Sequence edits in a minibinder against a gp53-like domain-containing protein

The target was the gp53-like domain-containing protein from Enterobacteriaceae, and the binder was a minibinder of 66 residues.

Target sequence: MMPFARYFCIFINVGLGGGAKLAAAIGAGGTPGYISIPCLIAGVEKKIVIQWGWNAAKPSTTGGDGNTIVFPIAFDTACAAVVATYDNVSGSVPIHSTGGYTTTSFLLRCSVSSGSYYYRWIAVGY

Starting binder, the first baseline: SQKKQKKLNKKAKKLVKQVMSWVSAVEKSPDPGNPSPALQKELMSIIKKILALAKAQKQVAKEAAN

The two are predicted to dock like this:
Amino acid sequence: MMPFARYFCIFINVGLGGGAKLAAAIGAGGTPGYISIPCLIAGVEKKIVIQWGWNAAKPSTTGGDGNTIVFPIAFDTACAAVVATYDNVSGSVPIHSTGGYTTTSFLLRCSVSSGSYYYRWIAVGY
Amino acid sequence: SQKKQKKLNKKAKKLVKQVMSWVSAVEKSPDPGNPSPALQKELMSIIKKILALAKAQKQVAKEAAN
């Protein structure tokens, strides 16, 4: 059995009797990590990728900027969404935002002038 | 804004745990290369939750900037 932290496989069937199987899912665990899942999107065989990590946000009150967070692997077409959450829950934490999504990266910012604030994040795309 | 963000952060932490739990469940299943329909359905639910929660977090950040 392959170590979960490095690699695993998933088939996603689309319910076609006698139809072709999609390729197995591929992933790498750890932080950051990802899972790439074969599926059909608009009749075309594609991969849905879920990725995750742990990174500092850029403290900034101006907006439109942030730390560039590079995904473990590139999305083929687009990053659809990123969710982030502060890693510890004690006290008040600054409002954060994600933006500037590309196939390789996103921007992570929090609304303070200074300080070091760390977030766990999950991205999904294709 | 701060109260809404705390609630969404809680949901996000739960979602992180759900994703890790789902990945673990797939690995431990009798046939990891052919996950059950239930595991496939749960994956779709996870993707929908990621999309919805990301949208909600962006809205909170937008409101706080005003």
């Amino acid at each position: 059995m392959m170590p979960f932290a490095r690699y695993f496989c998933i088939f996603i069937n689309v319910g076609l009797g006698g139809g072709a199987k999609l390729a197995a899912a591929i992933g790498a665990g750890g932080t950051p990590g990802y899972i790439s899942i074969p599926c059909l999107i608009a009749g075309v065989e594609k991969k849905i990728v879920i990725q995750w990590g742990w990174n500092a946000a850029k403290p900034s009150t101006t907006g439109g900027d942030g730390n560039t967070i590079v995904f473990p692997i590139a999305f083929d077409t687009a990053c659809a969404a990123v969710v982030a959450t502060y890693d510890n829950v004690s006290g008040s934490v600054p409002i954060h935002s994600t933006g500037g999504y590309t196939t390789t990266s996103f921007l992570l910012r929090c609304s303070v002038s200074s300080g070091s604030y760390y977030y766990r994040w999950i991205a999904v795309g294709y | 804004s701060q109260k809404k963000q705390k609630k969404l952060n809680k949901k996000a932490k739960k979602l992180v745990k759900q994703v890790m739990s789902w990945v673990s469940a797939v690995e431990k299943s009798p046939d990891p290369g052919n996950p059950s329909p239930a595991l496939q359905k749960e994956l779709m639910s996870i993707i929908k939750k990621i999309l919805a929660l990301a949208k909600a977090q962006k809205q909170v950040a937008k409101e706080a900037a005003n």

Every structure described here, and every effect on binding, was computed by scoring modelled interfaces; none was measured.

1. The first trial combined K7E/K13M/A54T/Q57L. In the baseline, K7 on the binder's helix 1 had no lasting contact with the target, while K13 on the same helix lay against the target's T85. On helix 2, A54 packed against A81 and Q57 hydrogen-bonded to the backbone of A84. The combination was predicted to be severely damaging, and the baseline stayed as it was. The model did not settle on a reliable placement for the variant, so no new contacts can be described. Q57L replaced a polar side chain with one that cannot hydrogen-bond, which may have contributed, but the four edits cannot be separated.

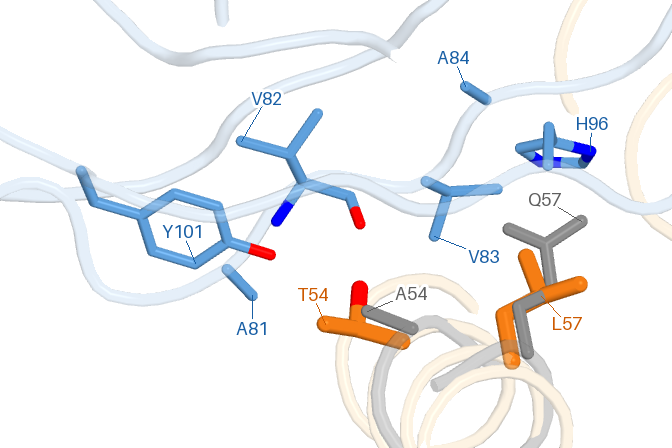
Close-up of A54T/Q57L, with the old side chains in gray, the new ones in orange and the target's A81, V82, V83, A84, H96 and Y101 in blue. These views use one predicted model apiece and draw its polar contacts as dashes; only those that persist from model to model count as bonds in the text.

2. The next trial made S1K/Q2V/I46F/V60L. S1, in the loop before helix 1, made slight contact with the target's I95, and Q2 at the start of that helix hydrogen-bonded to the backbone of V93. On helix 2, I46 and V60 lay only at the fringes of I50 and I95. The set was tolerated in the calculation, with no real change in rank, and was not carried forward. V2 lost the hydrogen bond and kept only faint contact with V93 and I95, F46 found no stable partner, and L60 now packed on I95. The larger nonpolar surface of L60 may have offset part of what was lost at Q2.

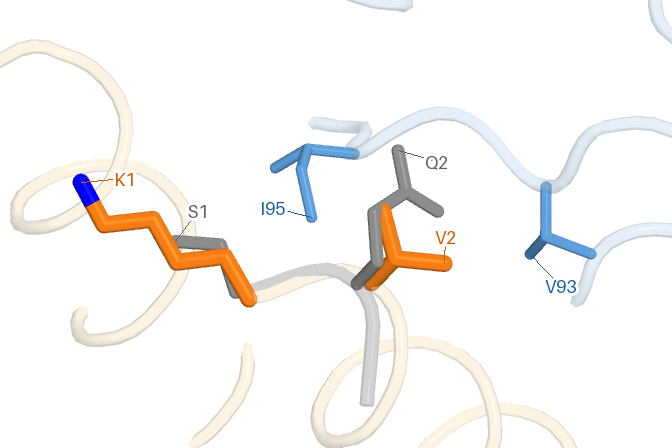
Close-up of S1K/Q2V, showing the target's V93 and I95.

3. Here a single edit, V16H, was made on helix 1, where the binder's V16 packed against the target's I122. The calculation favored it, and H16 was carried into the new baseline. H16 touched R120 as well as I122. Elsewhere, N9 gained a hydrogen bond to T85, V23 packed on I35 and Q57 hydrogen-bonded to H96, while Q2 lost its bond to the backbone of V93. A likely reason is that histidine's ring, larger than valine and partly polar, suits a place with both a polar and a nonpolar neighbor.

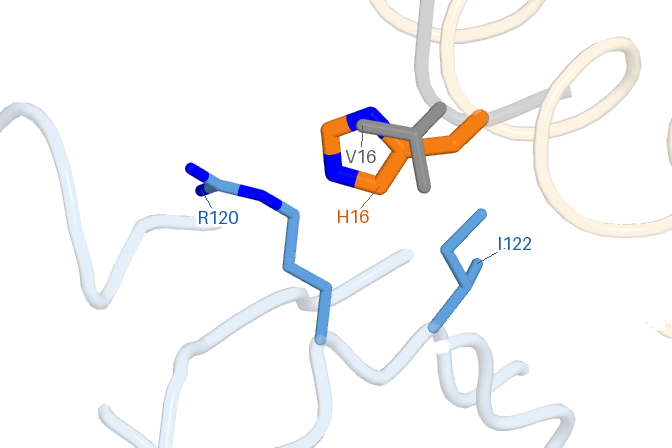
Close-up of V16H, showing the target's R120 and I122.

4. The edit V23M was made on helix 1, where the binder's V23 packed against the target's I35 and W52. The variant ranked worse, and V23 was kept. M23 touched the same two residues, and the binder's Q2 and Q5 even gained hydrogen bonds to the backbones of V93 and H96. Against that, W22 lost its contact with I37 and V60 its contact with I95. The contacts alone do not settle the matter; methionine's greater length may simply have fitted this place less well than compact valine.

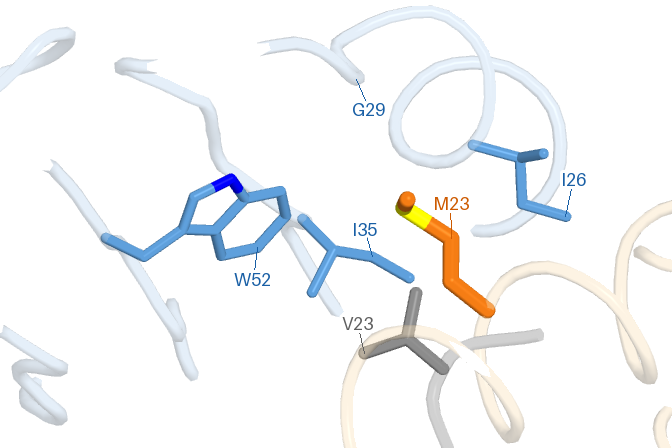
Close-up of V23M, showing the target's I26, G29, I35 and W52.

5. This trial joined K13R/H16I/V23F/I47L. On helix 1, K13 packed on the target's T85, H16 on R120 and I122, and V23 on I35 and W52; on helix 2, I47 packed on I48. The group was strongly disfavored by the calculation, and the baseline did not change. All four new side chains kept their old partners, and L47 added I50. The visible losses were hydrogen bonds: N9 to T85, Q57 to H96, and Q5 to the backbone of P94, although Q5 gained one to H96. The bulk of F23 may have been poorly accommodated, but no edit was tested apart from the others.

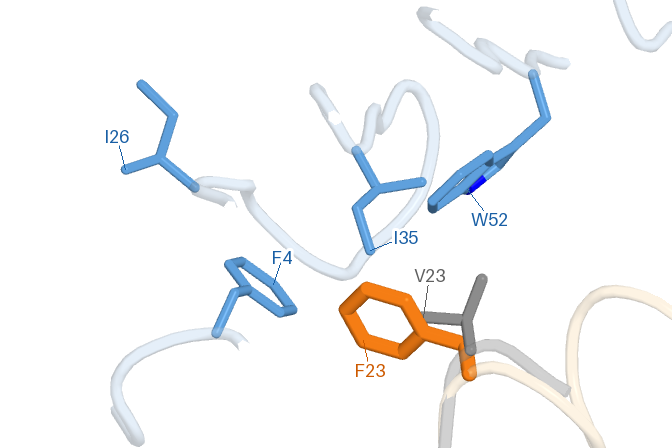
Close-up of V23F, showing the target's F4, I26, I35 and W52.

6. The edit M44K changed a helix 2 residue of the binder that packed against the target's Y7. It was predicted to be tolerated, ranking level with the baseline, which was retained. K44 left Y7 and made only slight contact with I12 and V14. That a charged side chain could replace a nonpolar one here without penalty suggests that position 44 was not tightly enclosed by the target.

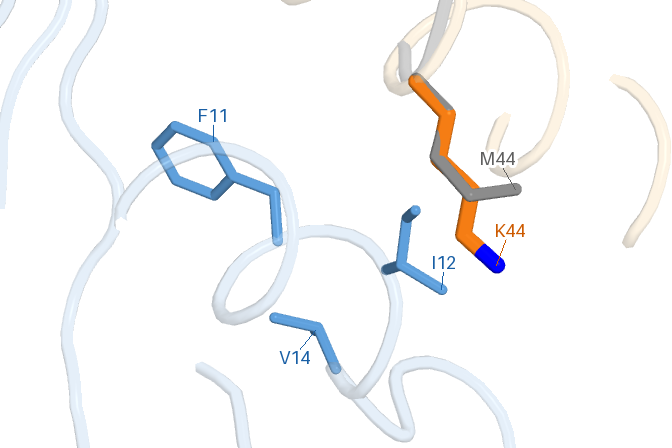
Close-up of M44K, with the old binder laid onto the new pose, showing the target's F11, I12 and V14.

7. The same residue was changed again, this time by M44S, from the same baseline contact between M44 and the target's Y7. The calculation found no meaningful difference, and M44 remained. S44 rested on F8 instead. Serine is much smaller than methionine, so the result implies that little of the predicted binding depended on the bulk of this side chain.

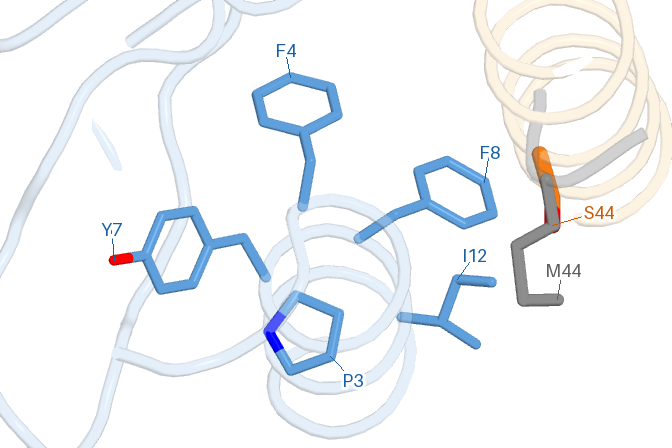
Close-up of M44S, showing the target's P3, F4, Y7, F8 and I12.

8. Four edits, Q5K/K13R/W22V/Q57V, were made together. On helix 1, Q5 hydrogen-bonded to the backbone of the target's P94 and packed on I95, K13 packed on T85, and W22 packed on I35 and I37. On helix 2, Q57 packed on H96 and hydrogen-bonded both to it and to the backbone of A84. The variant ranked far worse and was set aside. The binder shifted on the target: K5 bonded to the backbone of V93 and still packed on I95, but R13 only grazed D87 and V89, V22 had no lasting contact, and V57 made slight contact with V83 and H96. Valine's smaller size at position 22 and its lack of polarity at 57 are plausible causes, though not separable ones.

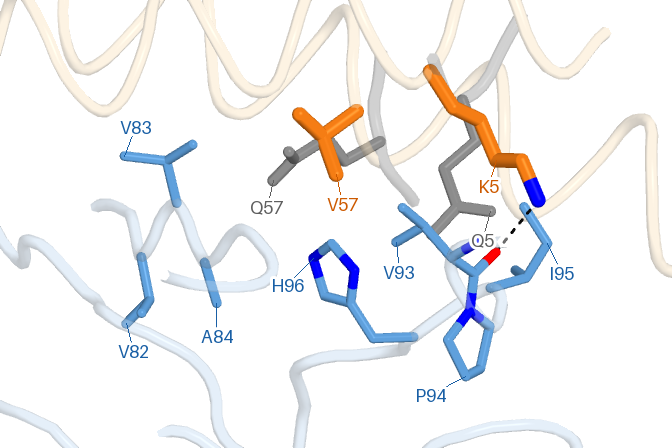
Close-up of Q5K/Q57V, showing the target's V82, V83, A84, V93, P94, I95 and H96.

9. The edit M44I returned to helix 2, where M44 packed against the target's Y7. It was tolerated, with a rank about equal to the baseline's, and was not adopted. I44 packed on F8 and I12, and the binder's Q40 also came to rest on L16. Both the old and new side chains are nonpolar and suit these neighbors, which fits the lack of change.

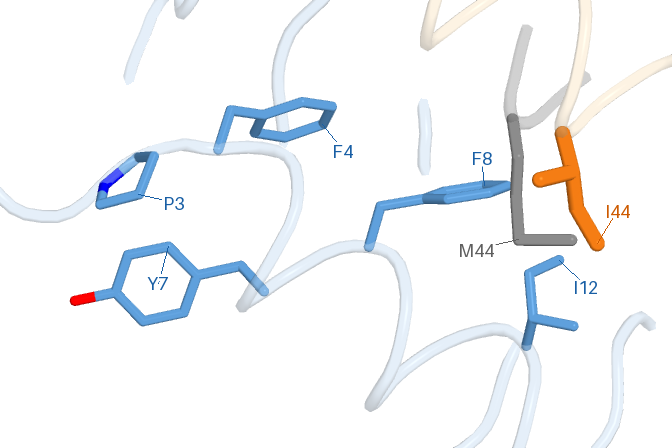
Close-up of M44I, showing the target's P3, F4, Y7, F8 and I12.

10. This trial combined N9R/Q40K/L43Y/I46G. On helix 1, N9 packed on the target's T85 and Y86, hydrogen-bonded to T85 through both its backbone and its side chain, and bonded to the backbone of Y86. On helix 2, Q40 packed on F11, L43 on F11 and I37, and I46 lay at the margin of I50. The combination was predicted to be damaging, and the baseline was kept. The pose moved. R9 still packed on T85 and Y86 but lost its hydrogen bonds, K40 packed on I37, and G46 touched nothing steadily. Y43 gained hydrogen bonds to the backbones of I35 and I48 and packed on I37, I48 and I50. W22 lost I35 and I37, so the gains at Y43 may not have covered the losses elsewhere.

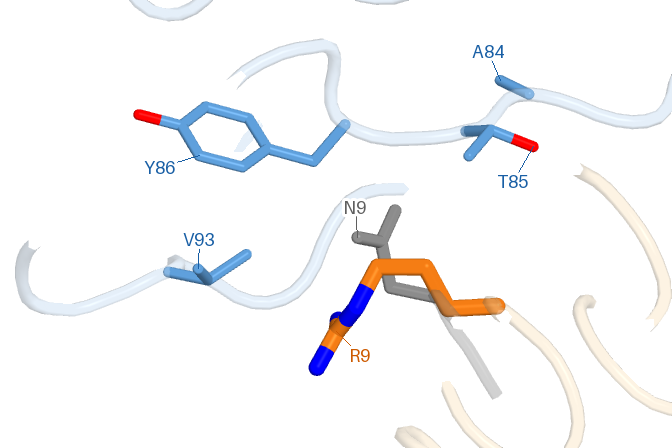
Close-up of N9R, showing the target's A84, T85, Y86 and V93.

11. The edit Q40E was made at the start of helix 2, where the binder's Q40 packed on the target's F11. Its rank was essentially unchanged, and Q40 stayed. E40 packed on L16 instead, and the binder's L51 gained contact with F4. Glutamate is close to glutamine in size, which may explain why the added negative charge was tolerated.

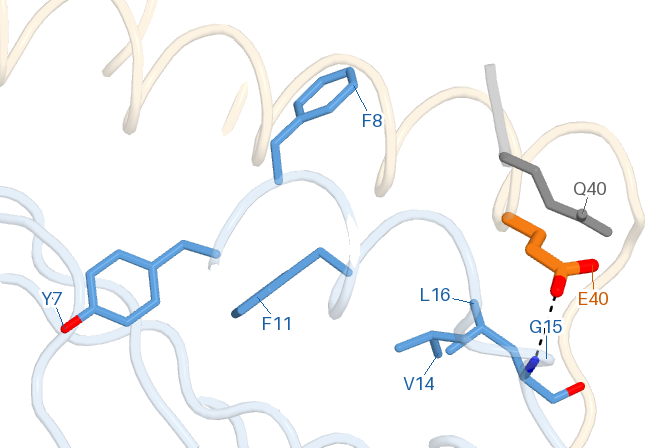
Close-up of Q40E, showing the target's Y7, F8, F11, V14, G15 and L16.

12. Here the edits were P32W/Q40Y/L43N/V60D. P32, in the loop between the helices, barely reached the target's L22. On helix 2, Q40 packed on F11, L43 on F11 and I37, and V60 on I95. The calculation disfavored the group by a large margin, and none of it was kept. The pose shifted. W32 packed on F8, A25, I26 and I35 and formed a backbone-to-backbone hydrogen bond with A25, Y40 packed on I37 and C39, N43 kept only I37, and D60 had no lasting contact. Placing polar N43 and charged D60 where nonpolar side chains had met nonpolar neighbors may have cost more than W32 gained, but the edits were not tested separately.

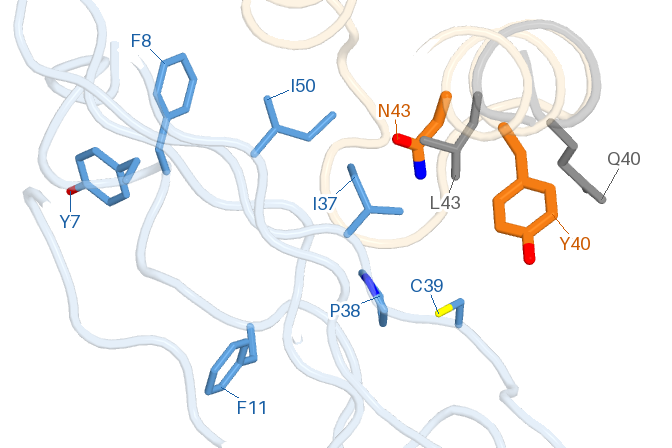
Close-up of Q40Y/L43N, showing the target's Y7, F8, F11, I37, P38, C39 and I50.

13. This trial made N9Q/A12K/P35L/L51V. On helix 1, N9 had the T85 and Y86 contacts and hydrogen bonds described above, and A12 packed on the target's T85. P35 in the loop had no lasting contact, and L51 on helix 2 lightly touched A80, A81 and V124. The set was predicted to be advantageous, and all four edits joined the baseline. Q9 kept its bond to the backbone of Y86 but gave up T85. K12 packed on V83, A84 and T85 and hydrogen-bonded to H96 and to the backbone of A84. L35 and V51 made only slight contacts. K12's long polar side chain offered bonds that alanine's could not, a plausible source of the gain, though credit cannot be divided among the four.

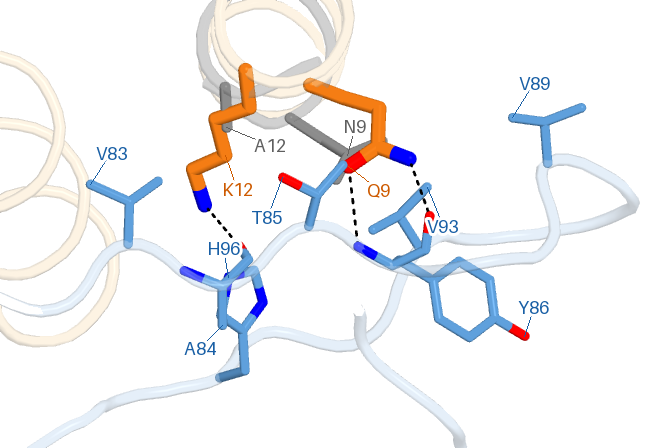
Close-up of N9Q/A12K, showing the target's V83, A84, T85, Y86, V89, V93 and H96.

14. The edit M44H was tried on helix 2 of the new baseline, where M44 packed on the target's I12. The calculation rated it as neutral, and M44 was retained. H44 packed on F8 and C9. An aromatic, partly polar ring thus did as well as methionine, as might be expected if this position carried little of the predicted affinity.

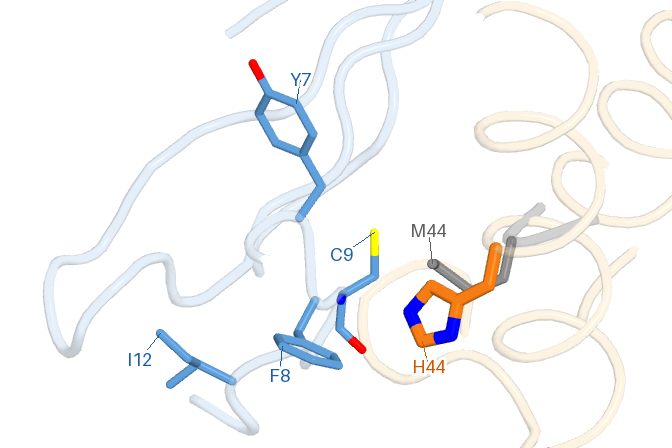
Close-up of M44H, showing the target's Y7, F8, C9 and I12.

15. The edit Q9F replaced a helix 1 residue that packed on the target's Y86 and hydrogen-bonded to its backbone. The variant ranked about level with the baseline, and Q9 remained. F9 packed on T85, Y86 and V93, without the hydrogen bond. The binder's Q5 lost its contact with V93 and its bond to the backbone of P94, and K12 no longer packed on A84. The broader nonpolar contact of the aromatic ring probably balanced the lost polar ones.

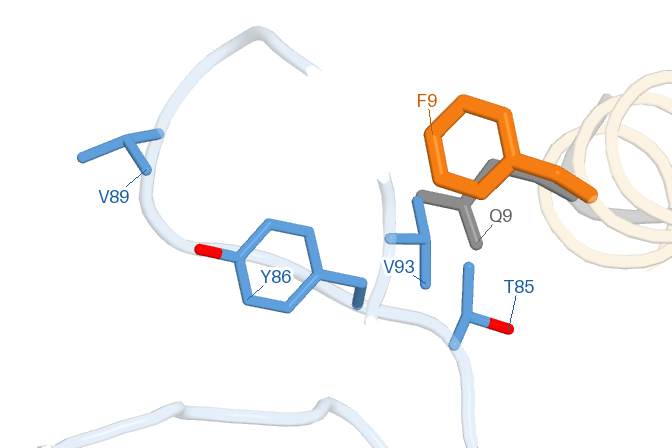
Close-up of Q9F, showing the target's T85, Y86, V89 and V93.

16. Four edits, Q5R/K12H/L35I/I47M, were combined. On helix 1, Q5 packed on the target's V93 and I95 and bonded to the backbones of V93 and P94, while K12 had the contacts gained in trial 13. L35 in the loop lay at the edge of L16 and I37, and I47 on helix 2 packed on F8 and I48. The variant ranked far worse, and the baseline stood. The pose shifted. R5 kept the bond to V93 but not to P94. H12 packed on V83, A84, T85, R120 and I122 and bonded to the backbone of V83, losing its bonds to A84 and H96. I35 had no steady contact, and M47 exchanged F8 for V124. The shorter H12 may have been unable to replace lysine's bonds, but the blame cannot be assigned.

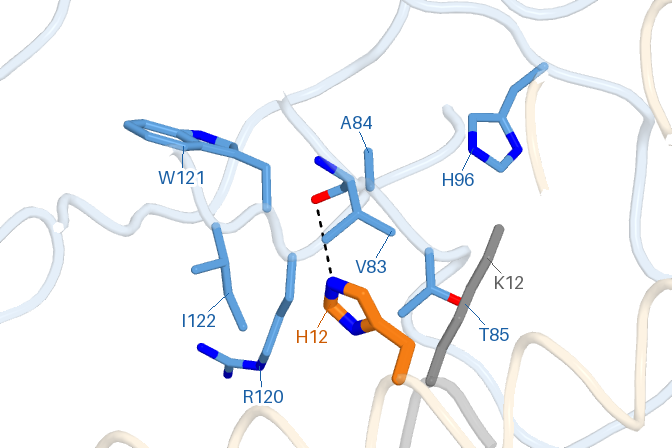
Close-up of K12H, showing the target's V83, A84, T85, H96, R120, W121 and I122.

17. The edit V60L was made late in helix 2, where the binder's V60 lay lightly against the target's I95. It was tolerated, with no clear change in rank, and was not carried forward. L60 touched I95 just as lightly. Q2 gained a bond to the backbone of V93 and H16 one to T85, while P32 lost its backbone bond to A25 and M44 its contact with I12. The extra size of leucine apparently found no additional surface to cover.

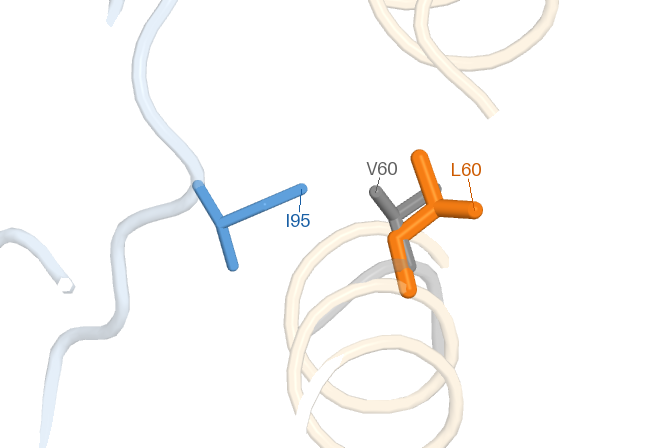
Close-up of V60L, showing the target's I95.

18. The edit A64S was made near the end of helix 2, where the binder's A64 packed on the target's I95. The calculation again showed no meaningful change, and A64 was kept. S64 packed on I95 as before. Q2 gained a bond to the backbone of V93, whereas Q5 lost its packing there and P32 its bond to A25. Alanine and serine are both small, which probably accounts for the similarity.

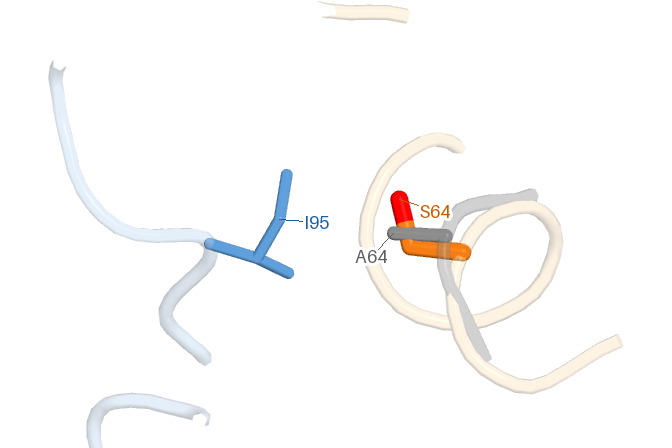
Close-up of A64S, showing the target's I95.

19. This trial joined Q9D/M20D/Q40F/I50Y. On helix 1, Q9 packed on the target's Y86 and bonded to its backbone, and M20 packed on W52. On helix 2, Q40 packed on L16 and I50 on I122 and V124. The group was predicted to be highly damaging, and the baseline was unchanged. The model gave no trustworthy placement, so the new contacts are unknown. A negative charge at position 20, where a nonpolar side chain had met W52, is one plausible cause among four.

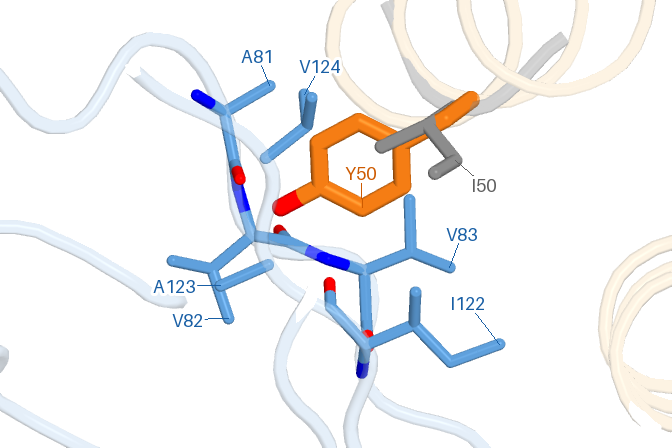
Close-up of I50Y, with the variant laid onto the earlier design's pose, showing the target's A81, V82, V83, I122, A123 and V124.

The best design overall was therefore the baseline set in trial 13, carrying V16H/N9Q/A12K/P35L/L51V. It was predicted to rank far better than the starting binder.

Final binder: SQKKQKKLQKKKKKLHKQVMSWVSAVEKSPDPGNLSPALQKELMSIIKKIVALAKAQKQVAKEAAN

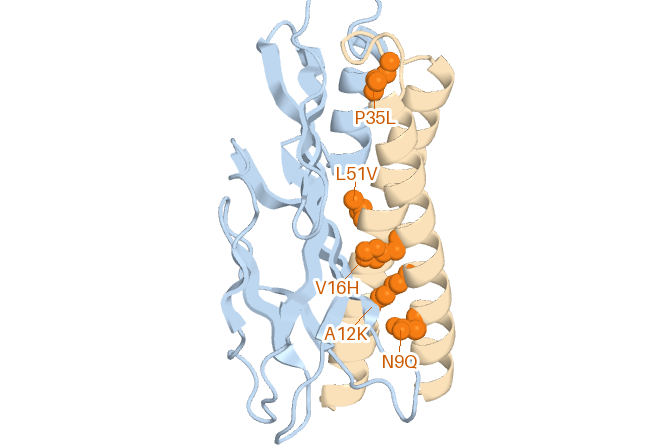
The whole final complex, with the target in pale blue, the binder in pale orange and the side chains that differ from the start as orange spheres.

Taken together, the predictions favor a binder whose two helices present nonpolar side chains to the target's strands, with polar ones placed where they can hydrogen-bond. In the final model, W22 and V23 met I35, I37 and W52, M20 met W52, and L43, I47 and I50 met I37, I48, I122 and V124. Position 23 is best kept compact: M23 alone ranked worse, and F23 appeared in a losing group. Position 16 favored histidine over valine beside R120 and I122, the clearest single gain. Position 12 appears to want a long side chain able to hydrogen-bond near A84 and H96, though lysine was tested only in company. Glutamine at 5 and 57 is the cautious choice, since every replacement there fell within a losing group. Position 9 accepted either glutamine or phenylalanine, and position 44 accepted every side chain tried, so neither is a likely place for large gains. The predictions advise against charged or polar side chains facing the nonpolar strands, and against shrinking W22, but these warnings rest on combined edits and need single-edit tests.